# Substitutions in a minibinder against a bacterial GAF domain-containing protein

The target is a bacterial GAF domain-containing protein.

Target sequence: MAKSSERFESLRRDIDALARRLDVPSVLIMRSLPRHMRVEASAGRLEDTYPIGAEGRKSVHEDGAKPLYCERVVDRDAPLHVRDSRQETEWAGNEDEVEFGLSNYLGYPVHAPDGTPYGTVCVLDSRPRDYSAEERALLEELRRKVEALLAETVS

Starting binder sequence: RAKLSVDEAFNLRLRFMRQYVELGKGYSSPEAAEKYVLSAVEGLLKYMMRRVPDSPESKKLAKEKAKELYELAKEELKEALKQ

This is the structural model for those sequences.
């Protein structure tokens, strides 16, 4: 069963369904903080690997660190697909790969209502794989629901 | 995650390092292969420090072992590229 912070409680069923439909072990909503990326929602077989509130330190704040996937999505303000981290100098040896075997990533940036970066919606897998236009659209739909929910809390 | 002894953490990372060396053989130049392998090994070493006990003795030994692994990666890659 998916877990989330209170803000995203209404999306728990959506992210559970997404993990099943994409057949991925992990679906995350991440928040970008000044020094960290923080888990706000987590679903899939590995939901306990990424518990709510878990944080990854951004690479610019840690000498010798490889970038986090989600950190790069935020910094580039663009979707990211890493088919196999082990095949790319930028990604090989990153924390998710080394600690959890998660070498595949697809993620999309999420914006706050004022247009500033909020974080990401993303999926992780241990298998090298691609995502069809239909599968990418499902993740983009989650992005839109997250952004809509963020807009509801601004008064 | 559970802590590992320094030797256990080192041996786990040694296996990863050798996989990266093998993958590095597919690069178009020795310089590209070296950049790939050493970058990946830096990640291994960063995360190794998080897996060993917090005692000053373990941290000191882990730092020494990390330096050994890094130099070993350079040596093994150089040898692998000669073939």

All structures and effects are computed rather than measured, with each effect drawn from a comparison of predicted interfaces.

## Round 1: Ala40His

Ala40His, in helix 2 of the binder, sharply decreases predicted affinity relative to the starting design, which remains the current lead. Ala40 rests against Ala92 in a target loop, whereas the histidine variant cannot be placed reliably on the target. An imidazole ring probably needs more room than this close approach allows.

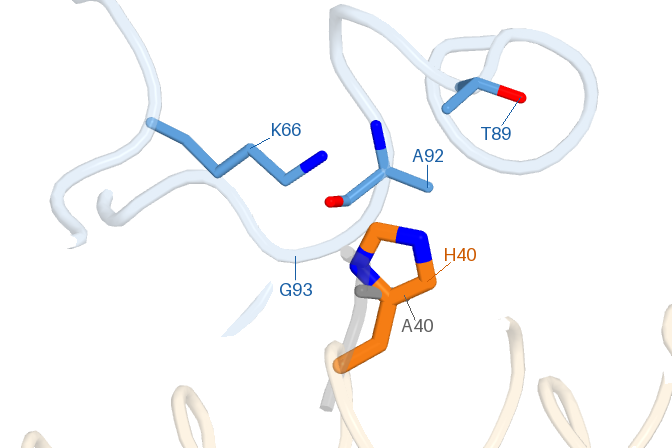
Ala40His is shown with the old side chain in gray, the new one in orange, and target residues Lys66, Thr89, Ala92 and Gly93 in blue. Dashes in these pictures mark polar contacts in a single prediction; a bond that most other predictions lack is treated as absent in the text.

## Round 2: Tyr36Arg

Tyr36Arg, also in helix 2, is computed to be strongly unfavorable. The tyrosine hydrogen-bonds to the backbone of target Arg86 and lies against target Glu88, Thr89 and Ala92. With arginine, no dependable binding arrangement emerges, suggesting that a flexible, charged chain is a poor substitute for the ring on this loop.

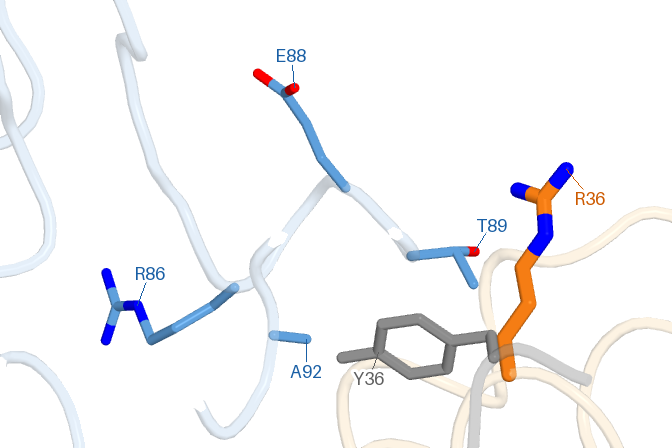
Tyr36Arg is shown with target Arg86, Glu88, Thr89 and Ala92.

## Round 3: Leu44Trp

Predicted affinity decreases steeply with Leu44Trp in helix 2. Leucine makes a hydrophobic contact with Val98 on a target helix, while the tryptophan variant's position on the target is uncertain. Both side chains are hydrophobic, so the bulk of the indole is the likelier problem.

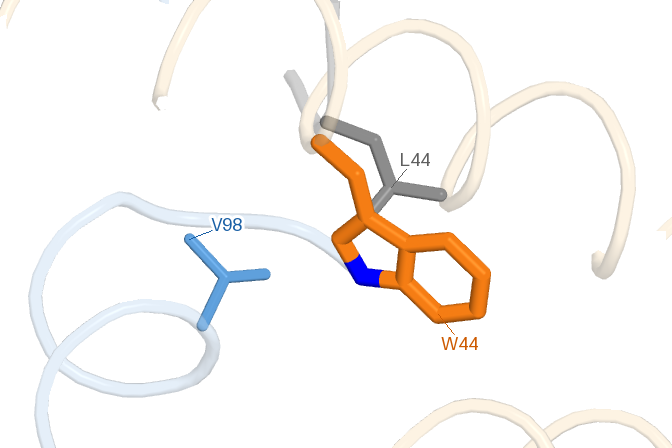
Leu44Trp is shown beside target Val98.

## Round 4: Arg51Glu

The charge reversal Arg51Glu in helix 2 leaves predicted affinity essentially unchanged and is not retained. Arg51 forms a salt bridge with target Glu99, whereas the glutamate has no persistent partner. The salt bridges from binder Arg13 to target Glu99 and from binder Lys46 to target Glu62 also disappear, as does the contact of binder Tyr47 with target Asn94. These ion pairs seem to add little here, perhaps because water competes for the charges.

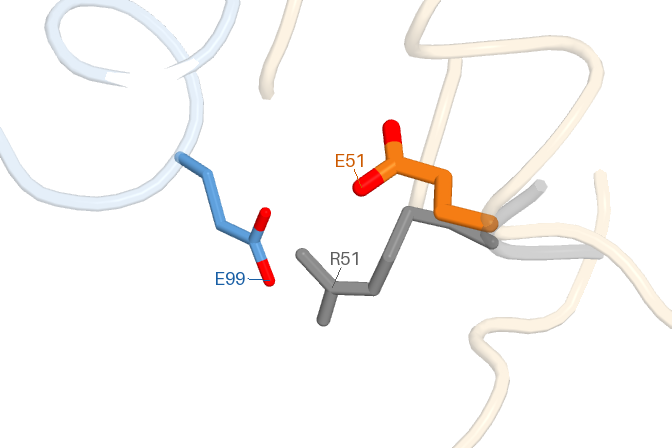
Arg51Glu is shown beside target Glu99.

## Round 5: Ser39Asn

Ser39Asn in helix 2 is computed to be unfavorable. The serine accepts a hydrogen bond from target Lys66. Asparagine could in principle do the same, but its variant yields no well-defined complex, so the site may prefer a shorter side chain.

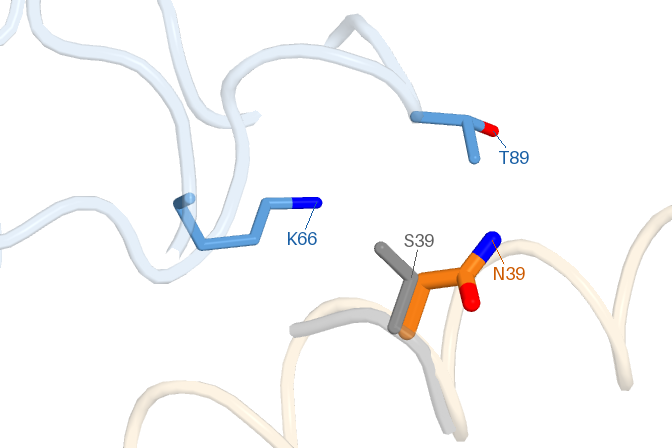
Ser39Asn is shown with target Lys66 and Thr89.

## Round 6: Tyr20His

In binder helix 1, Tyr20His causes a large decrease in predicted affinity. Tyr20 hydrogen-bonds to both the backbone of target Gly93 and the side chain of target Glu97, linking a loop to a helix. The histidine variant has no reliable placement, plausibly because its shorter side chain cannot reach the point that the tyrosine hydroxyl occupies.

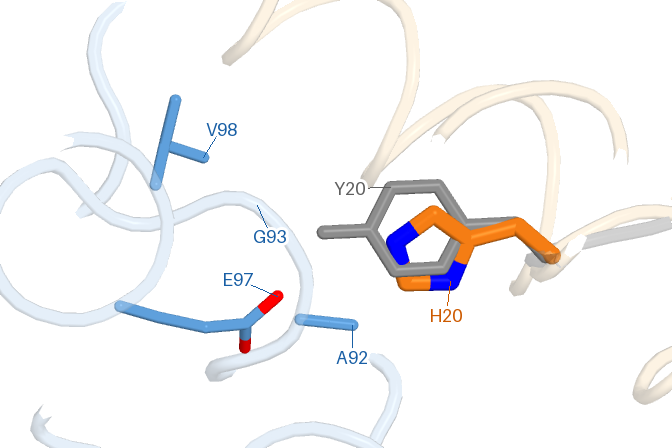
Tyr20His, overlaid on the pose of the earlier design, is shown with target Ala92, Gly93, Glu97 and Val98.

## Round 7: Phe16Gln

Phe16Gln in helix 1 greatly increases predicted affinity, and this variant becomes the current lead. Both side chains only graze target Val98, so their direct contacts do not explain the gain. Elsewhere, binder Tyr47 gains a hydrogen bond to the backbone of target Gly93, and binder Lys46 loses its salt bridge with target Glu62. Removing the bulky ring may let neighboring residues settle better against the target.

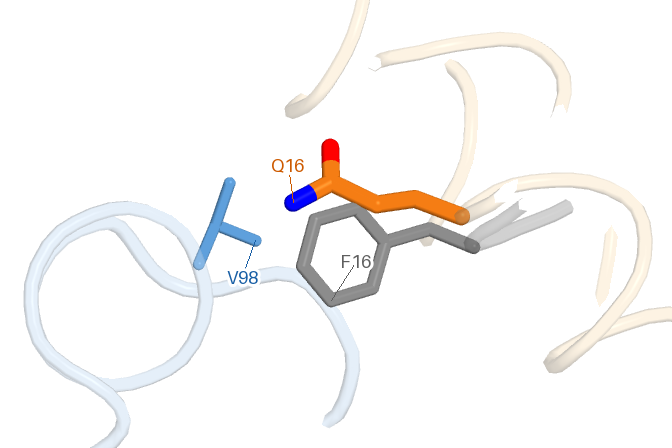
Phe16Gln is shown beside target Val98.

## Round 8: Gln16Trp

Gln16Trp, at the same position, is computed to be highly unfavorable, so glutamine stays. Where glutamine only brushes target Val98, tryptophan presses against target Glu97. Binder Lys46 shifts from target Gly64 to Ala65, and binder Arg51 gains packing against target Glu99. Binder Tyr47, however, loses its hydrogen bonds to the backbone of target Gly93 and Glu95. As with phenylalanine, a large ring at position 16 appears to interfere with the seating of Tyr47.

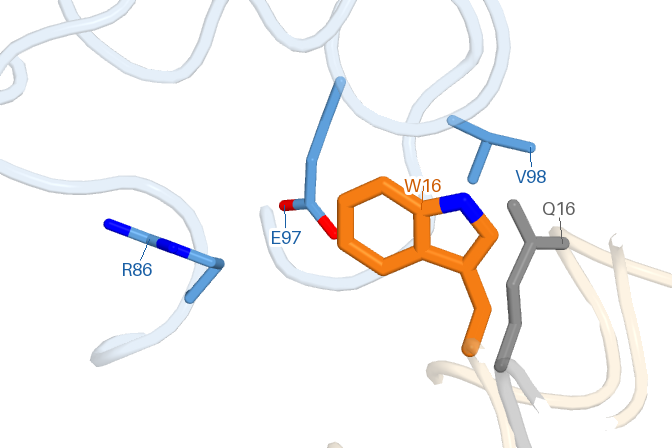
Gln16Trp is shown with target Arg86, Glu97 and Val98.

## Round 9: Arg13Val

With Arg13Val in helix 1, predicted affinity decreases sharply. The arginine's salt bridge with target Glu99 is lost, and valine makes no lasting contact. Binder Arg50 picks up a bridge to that glutamate and packs against target Glu95, but binder Arg1 leaves target Phe100, and binder Tyr47 loses its contacts with target Gly93 and Asn94. Since the Arg13 bridge disappears without a net penalty in round 4, these wider changes may matter more than the ion pair itself.

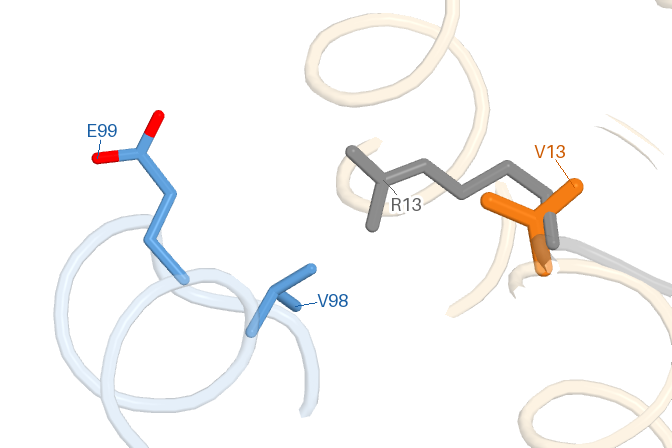
Arg13Val is shown with target Val98 and Glu99.

## Round 10: Tyr47Phe

Tyr47Phe in helix 2 decreases predicted affinity. The ring still lies against target Asn94, Glu95 and Val98 and now also meets Glu99, but the hydrogen bonds to the backbone of target Gly93 and Glu95 are gone. Only the hydroxyl is removed, which suggests that these bonds contribute something packing cannot replace.

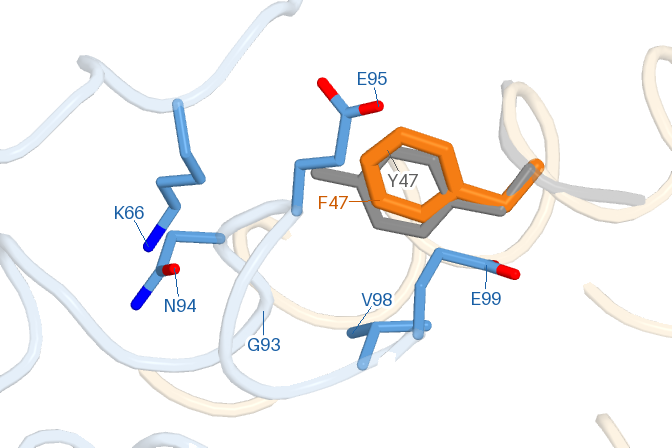
Tyr47Phe is shown with target Lys66, Gly93, Asn94, Glu95, Val98 and Glu99.

## Round 11: Tyr36Ala

The truncation Tyr36Ala is computed to be very unfavorable. In the current lead, Tyr36 bonds to the backbone of target Arg86 and covers target Thr89 and Ala92. With alanine, the binding mode becomes uncertain, consistent with the tyrosine acting as an anchor.

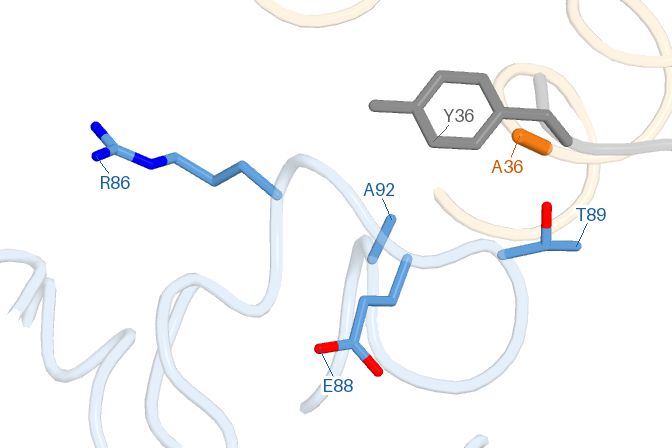
Tyr36Ala is shown with target Arg86, Glu88, Thr89 and Ala92.

## Round 12: Ser39Glu

Predicted affinity decreases with Ser39Glu, even though the serine's hydrogen bond to target Lys66 becomes a salt bridge. Together with the asparagine result, this points to a preference for a small side chain that charge complementarity does not override.

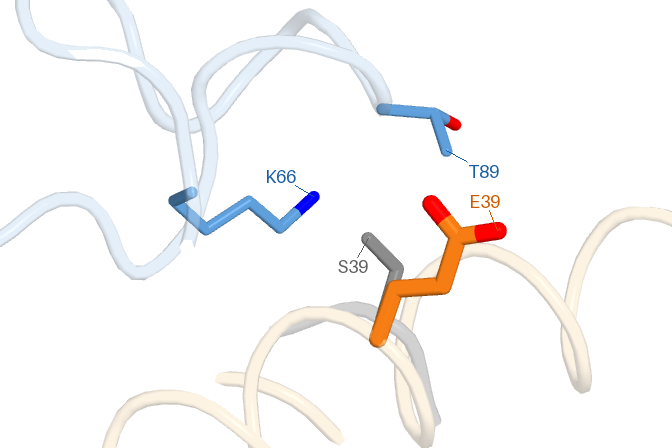
Ser39Glu is shown with target Lys66 and Thr89.

## Round 13: Tyr36Gln

Tyr36Gln greatly decreases predicted affinity. Glutamine contacts target Thr89 and hydrogen-bonds to its backbone and side chain, but gives up the tyrosine's contacts with target Arg86 and Ala92. Binder Leu23 gains packing against target Arg86, while binder Tyr20 loses its bond to the backbone of target Gly93. New polar bonds to a single residue apparently cannot replace a ring that spans the loop.

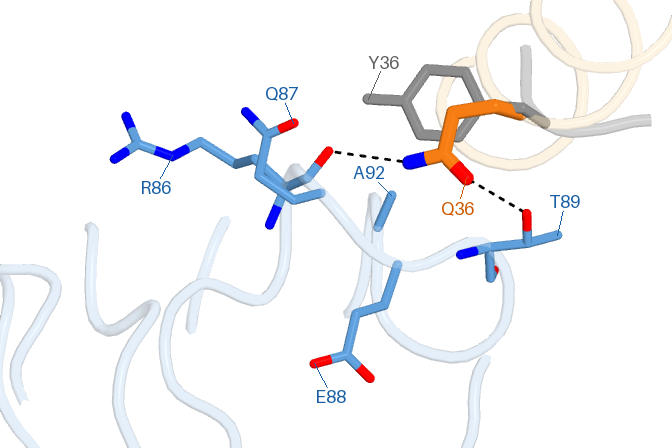
Tyr36Gln is shown with target Arg86, Gln87, Glu88, Thr89 and Ala92.

## Round 14: Tyr27Arg

Tyr27Arg, in the loop between binder helices 1 and 2, is computed to be favorable and joins Phe16Gln in the current lead. The tyrosine only skims target Gln87 and Thr89, whereas arginine hydrogen-bonds to the backbone of target Gln87. Its long side chain and donor groups suit a backbone carbonyl, and this bond probably outweighs the loosened contact between binder Ala40 and target Ala92.

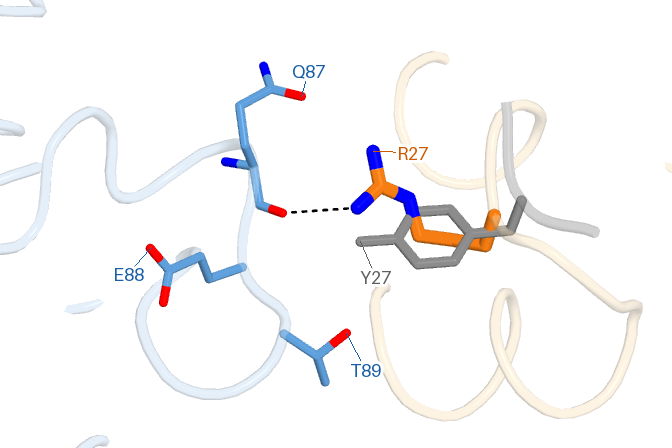
Tyr27Arg is shown with target Gln87, Glu88 and Thr89.

## Round 15: Arg51Asn

Arg51Asn has no appreciable effect on predicted affinity, and the current lead keeps arginine. The salt bridge with target Glu99 is lost and asparagine finds no stable partner, while binder Ala40 regains its packing against target Ala92. As in round 4, the bridge from position 51 appears dispensable.

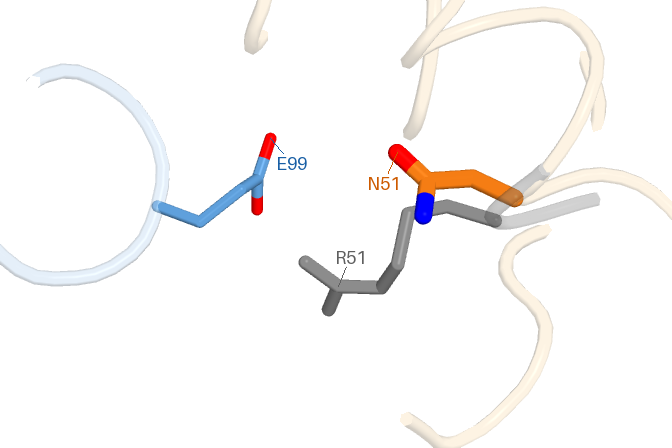
Arg51Asn is shown beside target Glu99.

## Round 16: Tyr36Phe

Tyr36Phe is computed to be unfavorable. Phenylalanine preserves the packing against target Thr89 and Ala92 but cannot hydrogen-bond to the backbone of target Arg86. The penalty is smaller than for arginine, alanine or glutamine, suggesting that the ring and the hydroxyl each contribute.

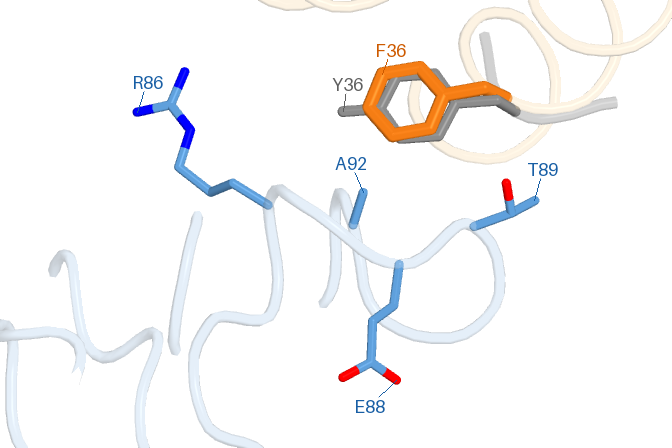
Tyr36Phe is shown with target Arg86, Glu88, Thr89 and Ala92.

## Round 17: Tyr36Ser

Tyr36Ser brings a large decrease in predicted affinity. Of the tyrosine's contacts with target Arg86, Thr89 and Ala92, serine keeps only a faint touch on Thr89. Binder Tyr20 also loses its packing against target Ala92 and Gly93, and binder Tyr47 loses its bond to that glycine. A new hydrogen bond from binder Gln16 to the backbone of target Val98 and closer packing of binder Ala40 against target Ala92 do not compensate. A hydroxyl seems of little use here without the ring to position it.

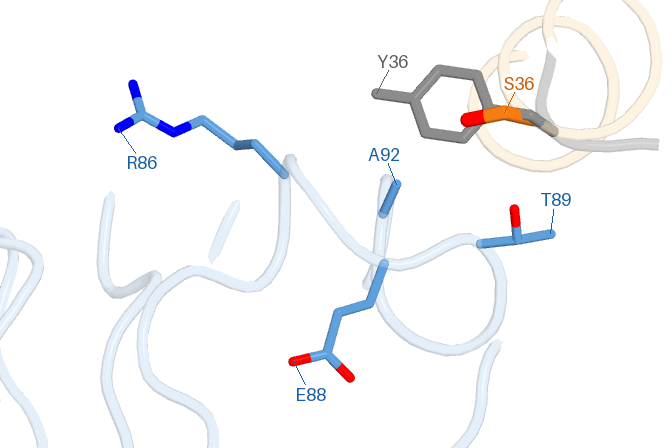
Tyr36Ser is shown with target Arg86, Glu88, Thr89 and Ala92.

## Round 18: Ala40Ser

Ala40Ser decreases predicted affinity. In the current lead, Ala40 lightly touches target Lys66, Ala92 and Gly93. Serine adds a hydrogen bond to the backbone of target Ala92, and binder Gln16 gains one to the backbone of target Val98, so the contacts do not account for the decrease. Read alongside Ala40His, the result suggests that added size or polarity is costly here.

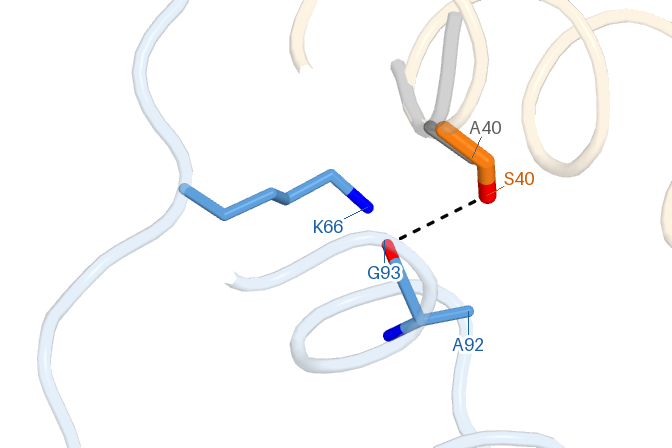
Ala40Ser is shown with target Lys66, Ala92 and Gly93.

## The design with Phe16Gln and Tyr27Arg

The best design overall carries Phe16Gln and Tyr27Arg. Its predicted affinity is far higher than that of the starting design, and its interface is modelled with confidence.

Final binder sequence: RAKLSVDEAFNLRLRQMRQYVELGKGRSSPEAAEKYVLSAVEGLLKYMMRRVPDSPESKKLAKEKAKELYELAKEELKEALKQ

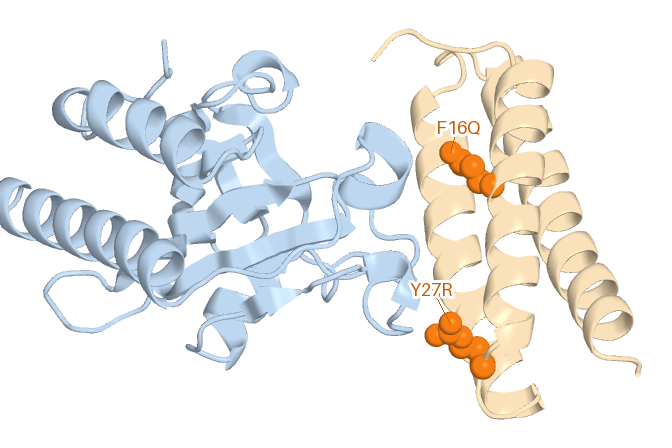
The whole final complex is shown with the target in pale blue, the binder in pale orange, and the side chains changed by Phe16Gln and Tyr27Arg as orange spheres.

## What the target wants from a binder

The predictions favor a binder that engages the target from Arg86 to Glu99, largely through backbone hydrogen bonds. Tyrosines at binder positions 20, 36 and 47 carry this interface, each combining ring packing with hydrogen bonding, and even phenylalanine falls short at 36 and 47. Arginine is preferred over tyrosine at binder position 27, where it reaches the backbone of target Gln87, and over valine at 13, opposite target Glu99. Binder position 51 tolerates loss or reversal of its charge.

Around the tyrosines, the predictions favor modest side chains on the binder: glutamine at 16, serine at 39, alanine at 40 and leucine at 44. They argue against bulky rings at 16, 40 and 44, longer polar side chains at 39, and even a serine at 40. An added hydrogen bond or salt bridge does not by itself increase predicted affinity, particularly when it comes at the expense of the tyrosines' contacts.